# Mutating a nanobody against a RusA family endodeoxyribonuclease

The target was a RusA family crossover junction endodeoxyribonuclease from Pleionea sp. CnH1-48, possibly a single domain of it. All structures and binding effects described here were predicted by computation, and none was measured.

Target sequence: MTTEWVTVYIKPFSTNQIHLGRKVLSPNYRHFRKEFSKLLPDIEVPKGPLVLSVVVGVSNRNSDLDNTFKPFLDALAERYGFNDRQIFRIIATKKIVKKGKESFNFNLSEYQGET

Starting nanobody: QVQLVESGGGPVEAGGSLRLSCAASGRTSSIYEMAWFRQAPGKEREFLSVLNLKTGTTSIADSVKGRFTMSRDPAKITVYLQMNGLKPEDTAVYYCAASNQYIANWANVDEDDLDWGQGTQVTVSS

Predicted complex (target, then binder):
């Protein structure tokens, strides 16, 4: 079972900006989570182990792809009610886009491998 | 490949109505959403409306809410834009677009991610 591909035009958030100092969530991270949650559609997420496929659109070629994973995954898991321990595979691609057109393009599917 | 052909444009008097059509052909099974845009002379292309082909749900931009309505032919990949209460400021080229994915925020869409029709001219006289 595979969900449809969803595109959300939002600037990816970096893991290293989640906190202001020790364990205080940054205001920018709170804003990202609120905005992203509003944009995410209702989708039927498969039960059990998951594959996340994602294309991350960034406007700076030097942006690190992996720095976007935790904020993005946390937002998805909260919105759709799964635990990130259910993610058995991530297929991720960095795409260079124009400034102002940053994005996530993703789907979720059942992991078919041995668990 | 998806091809989109708009029709139904033309001249109309202020206060009048028009219905635009957009027929899709080619790999239409890949289309998830279809949308209407317009571009007035000297202005940026403006999102108007989107229809989700799987659910039949529509969304319409605030600027034309109450006057414009989007619908589809359930038997084929054709969408319509019903335009009522037309004003001279509605004069524009109207474009049909198609996406092979769900787009959460159409107002911010990257136009390079869409398939486009050639447009149909609507001219509203006072």

Residues are numbered sequentially along each chain, without an antibody numbering scheme.

The starting design laid CDR3 along a target strand, with binder Tyr102 pairing backbone to backbone with target Trp5 and Thr7, and binder Ala104 with Thr7. Binder Ile103, Asn105, Val109, Asp110 and Asp113 gathered around target Tyr9, while the loop's backbone hydrogen-bonded to target Lys101. Outside CDR3, binder Tyr32 and Lys54 met target Glu4. Each mutant was made from, and compared with, the best design so far, called the template.

1. With I103V in CDR3, the modelled interface deteriorated sharply. Binder Ile103 had rested against target Tyr9, and the mutant could not be placed reliably. Valine is only one carbon smaller, which suggests that the extra reach toward the ring mattered.

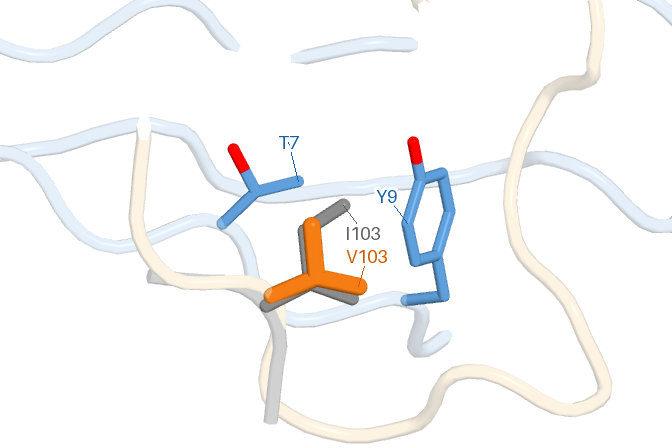
I103V beside target Thr7 and Tyr9, with the old side chain gray, the new one orange and target residues blue. These views use one predicted model apiece and draw its polar contacts as dashes; the discussion ignores those that don't recur across predictions.

2. A104Y in CDR3 caused a large deterioration of the modelled interface. Binder Ala104 had touched target Val8 and Leu39 while its backbone paired with Thr7. No dependable pose emerged, perhaps because a rigid ring could not fit without disturbing that pairing.

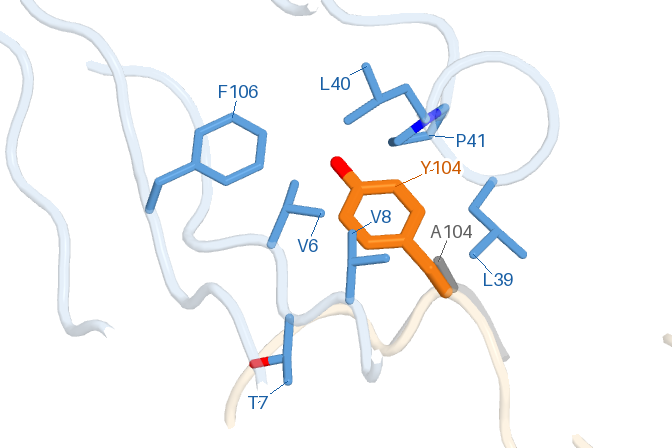
A104Y laid onto the template's pose, near target Val6, Thr7, Val8, Leu39 and Pro41.

3. Y32I in CDR1 left the modelled interface essentially unchanged, and the template was retained. Binder Tyr32 had leaned on target Glu4, whereas isoleucine only grazed it, so the aromatic contact probably contributed little.

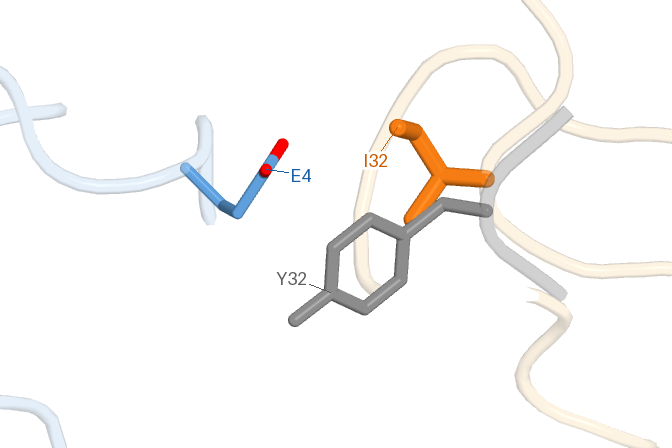
Y32I next to target Glu4.

4. Under Y32K/L53W/Y102I, the modelled interface improved, and this mutant became the template. Binder Lys32 formed a salt bridge with target Glu4, while binder Lys54 lost its own. In CDR3, Ile102 kept the backbone pairing and the contact with target Val6 but no longer reached Pro41. Position 53 in CDR2 made no lasting contact before or after. Lysine plausibly suited the acidic neighbour, although no mutation could be credited individually.

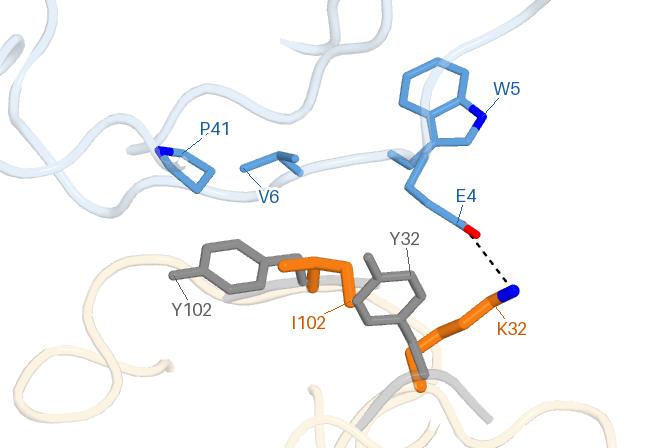
Y102I and Y32K with target Glu4, Trp5, Val6 and Pro41.

5. K54L/A104V made the modelled interface deteriorate severely, leaving no trustworthy pose. Binder Lys54 in CDR2 had by now only brushed target Glu4, while binder Ala104 paired with target Thr7 and touched Val8. Valine branches close to the backbone and may have crowded that pairing, but its effect was not isolated.

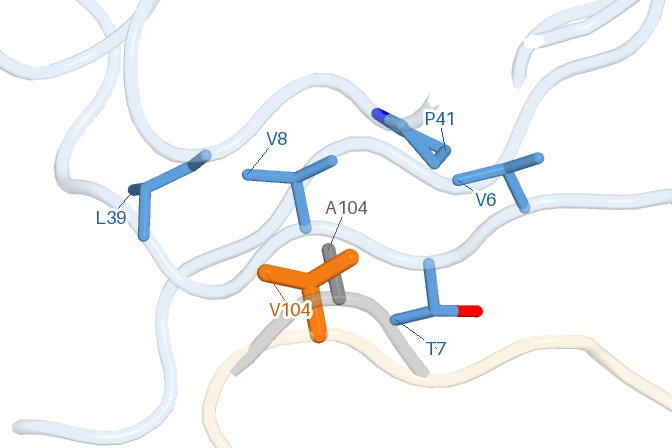
A104V among target Val6, Thr7, Val8, Leu39 and Pro41.

6. With A107P in CDR3, the modelled interface improved, and the mutation was carried forward. Neither alanine nor proline touched the target consistently, so contacts did not explain the gain. Proline restricts the backbone and may have steadied a useful loop shape.

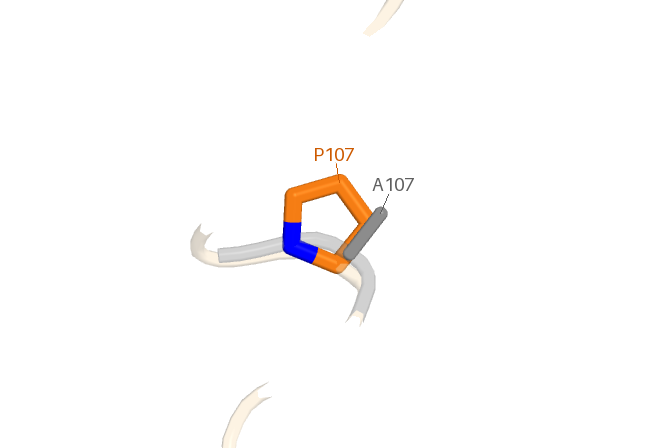
A107P, with no target residue near enough to be drawn.

7. Q101Y/A104Y brought a steep deterioration of the modelled interface. Binder Gln101 in CDR3 had hydrogen-bonded to target Thr7 and Asn105, and binder Ala104 had paired with the same threonine. The mutant's position was uncertain. Given its earlier result alone, A104Y could have been enough to cause this, leaving the effect of Q101Y unknown.

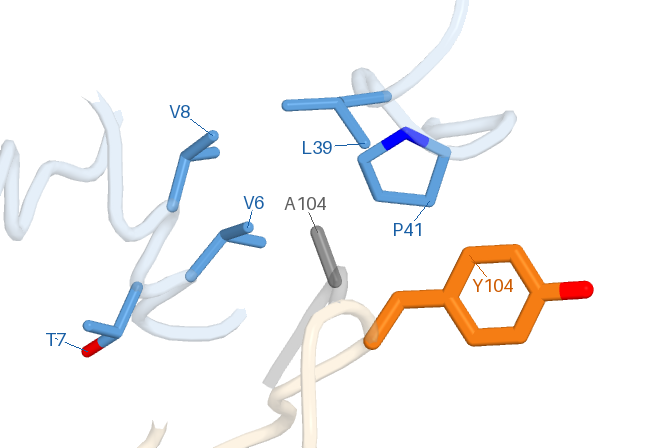
A104Y superimposed on the template's pose, beside target Val6, Thr7, Val8, Leu39 and Pro41.

8. After N105I/D110M, the modelled interface deteriorated greatly, and no reliable pose was found. Binder Asn105 had hydrogen-bonded to the backbone of target Tyr9 and lain against Tyr9 and Leu39. Binder Asp110 had contacted target Tyr9 and Lys101. Either hydrophobic replacement could have upset this partly polar patch.

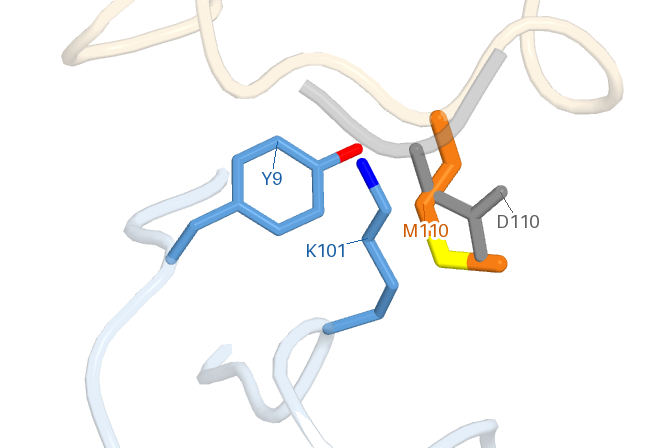
D110M near target Tyr9 and Lys101.

9. A104P led the modelled interface to deteriorate drastically, with no settled placement. Binder Ala104 had touched target Val8 and paired with Thr7. Proline lacks a backbone amide hydrogen and fits poorly within paired strands, which probably disrupted this arrangement.

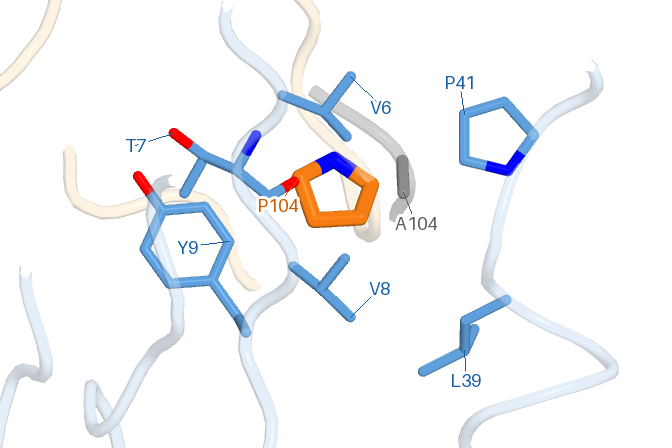
A104P overlaid on the template's pose, with target Val6 through Tyr9, Leu39 and Pro41.

10. With V109L in CDR3, the modelled interface deteriorated markedly. Binder Val109 had pressed against target Tyr9 and hydrogen-bonded through its backbone to target Lys101, but leucine merely touched that lysine. Hydrogen bonds from binder Asn108 to target Lys101 and binder Asp113 to target Tyr9 also vanished. The longer side chain apparently shifted the loop, and new contacts elsewhere with target Glu4, Trp5 and Tyr9 did not compensate.

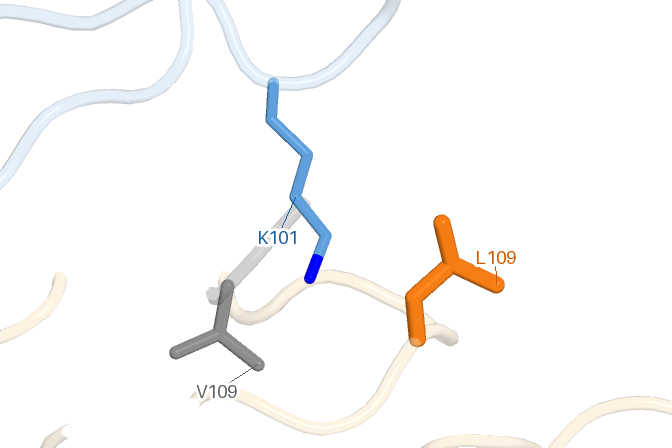
V109L beside target Lys101, with the old binder laid onto the new pose.

11. D110Y produced a major deterioration of the modelled interface. Binder Asp110 had sat against target Tyr9 and Lys101, its backbone hydrogen-bonded to Tyr9. The mutant had no convincing pose, possibly because of the added bulk or the loss of negative charge near the lysine.

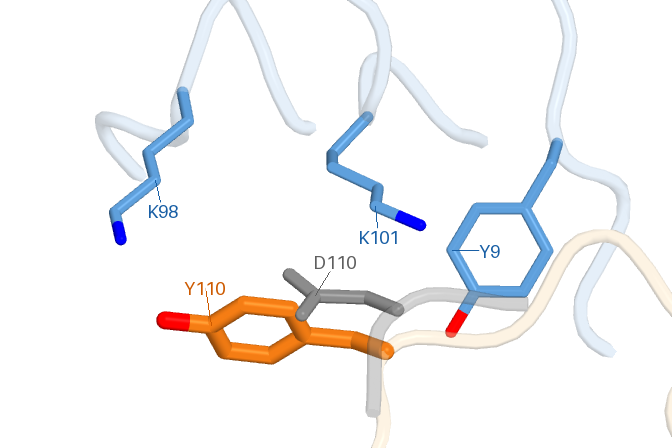
D110Y with target Tyr9, Lys98 and Lys101.

12. Following D110L, the modelled interface deteriorated strongly. Leucine still touched target Tyr9 and Lys101 but lost the backbone hydrogen bond to Tyr9. Binder Asn108 and Val109 lost theirs to target Lys101, although binder Gln101 gained contact with target Trp5. Aspartate thus seemed to organize the loop in a way that packing alone could not.

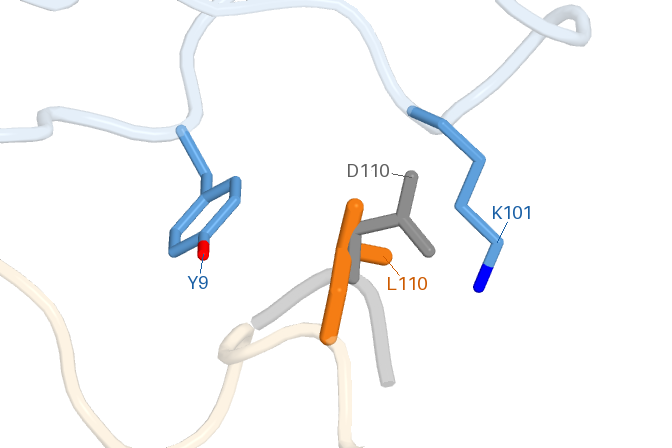
D110L alongside target Tyr9 and Lys101.

13. I102L/N105G/D110Y made the modelled interface deteriorate heavily, and the mutant could not be positioned with confidence. Binder Ile102 had paired with target Trp5 and Thr7, and binder Asn105 and Asp110 had both engaged target Tyr9. D110Y had already been damaging alone, so the other mutations could not be judged.

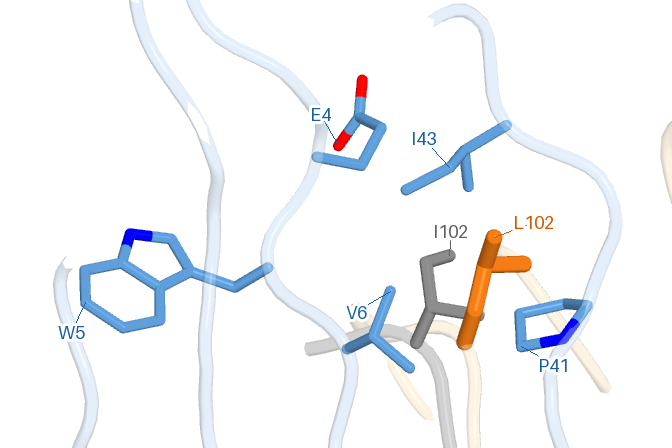
I102L near target Glu4, Trp5, Val6, Pro41 and Ile43.

14. With N105R, the modelled interface deteriorated sharply. Binder Arg105 kept asparagine's contact with target Leu39 but lost both the hydrogen bond and the packing at Tyr9. Binder Ile103 also left that tyrosine, binder Asn108 lost its bond to target Lys101, and binder Lys32 stopped packing against target Glu4. A short amide probably matched the distance to the target backbone better than a long, charged chain.

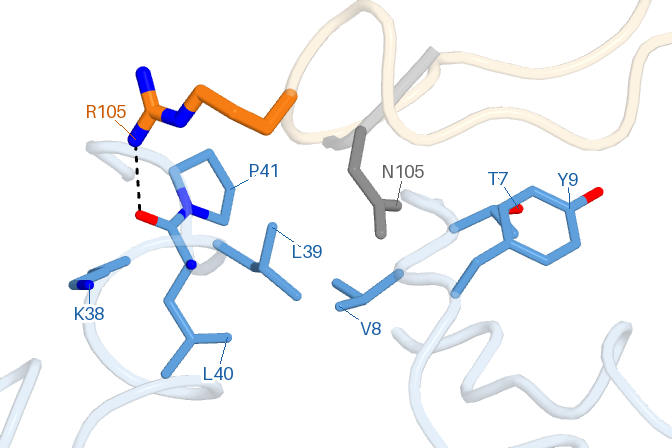
N105R with target Thr7 through Tyr9 and Lys38 through Pro41.

15. Under K32R/N108L, the modelled interface deteriorated. Binder Arg32 preserved the salt bridge to target Glu4 without lysine's additional packing. In CDR3, Leu108 touched target Tyr9 but lacked the backbone hydrogen bond to target Lys101. Either loss might have been responsible.

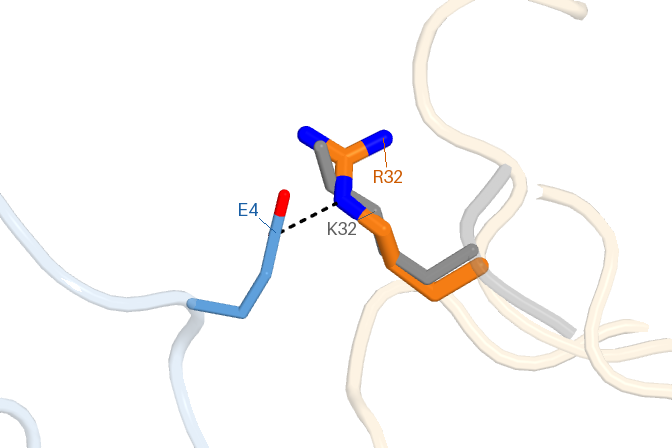
K32R next to target Glu4.

16. With Q101T/A104M, the modelled interface improved, giving a new template. Binder Thr101 kept the hydrogen bond to target Thr7, lost that to target Asn105 and gained contact with Trp5. Binder Met104 retained the backbone pairing and reached beyond target Val8 to Val6, Leu39 and Pro41, while binder Lys32 lost its packing against target Glu4. Flexible, unbranched methionine plausibly fitted this hydrophobic patch where tyrosine, valine and proline could not, although neither mutation was tested alone.

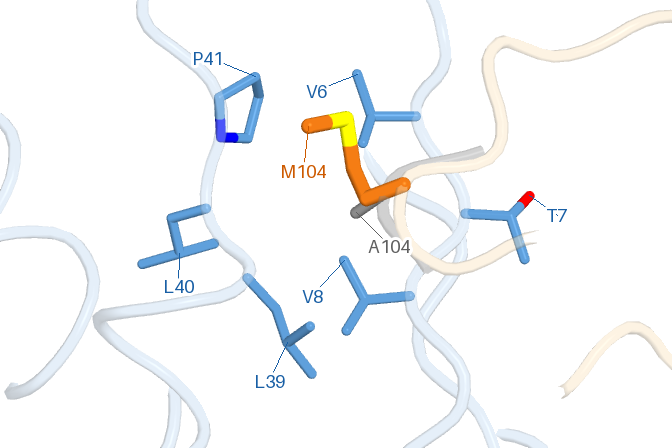
A104M among target Val6, Thr7, Val8, Leu39, Leu40 and Pro41.

17. N108Y caused the modelled interface to deteriorate. Binder Tyr108 made the same backbone hydrogen bond to target Lys101 as asparagine had, and its ring added no steady contact. The contacts offered no explanation for the decline.

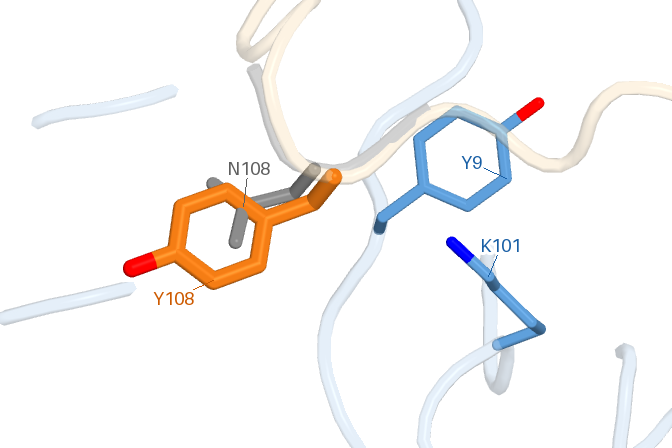
N108Y near target Tyr9 and Lys101.

The best design overall was mutant 16, carrying Y32K/L53W/Q101T/Y102I/A104M/A107P. Its modelled interface was greatly improved over the start and was predicted with confidence.

Final nanobody: QVQLVESGGGPVEAGGSLRLSCAASGRTSSIKEMAWFRQAPGKEREFLSVLNWKTGTTSIADSVKGRFTMSRDPAKITVYLQMNGLKPEDTAVYYCAASNTIIMNWPNVDEDDLDWGQGTQVTVSS

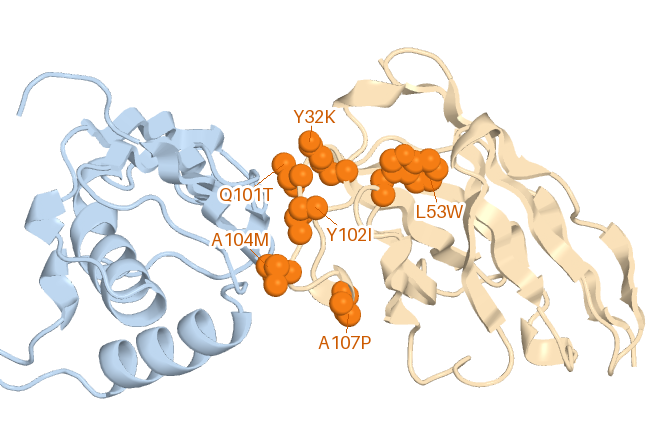
The final complex, with the target pale blue, the binder pale orange and side chains that differ from the start as orange spheres.

The predictions favored a CDR3 paired with target Trp5 and Thr7 through the backbone of binder positions 102 and 104. The best combination placed threonine at 101 to hydrogen-bond to target Thr7, isoleucine at 102, and methionine at 104 to cover target Val6, Val8, Leu39 and Pro41. It also set binder Lys32 opposite target Glu4. These residues arrived in groups, and only binder Pro107, which made no steady contact, brought a gain in isolation.

Around target Tyr9 and Lys101, the predictions favored the binder's original residues: hydrophobic Ile103 and Val109 at their existing sizes, short amides at 105 and 108, and aspartate at 110. Binder Asp113, never mutated, added a hydrogen bond to target Tyr9 and a salt bridge to target Lys95. The changes to avoid, by these predictions, were tyrosine, proline and probably valine at binder position 104, and larger or more hydrophobic replacements that traded the hydrogen bonds at target Tyr9 and Lys101 for packing alone.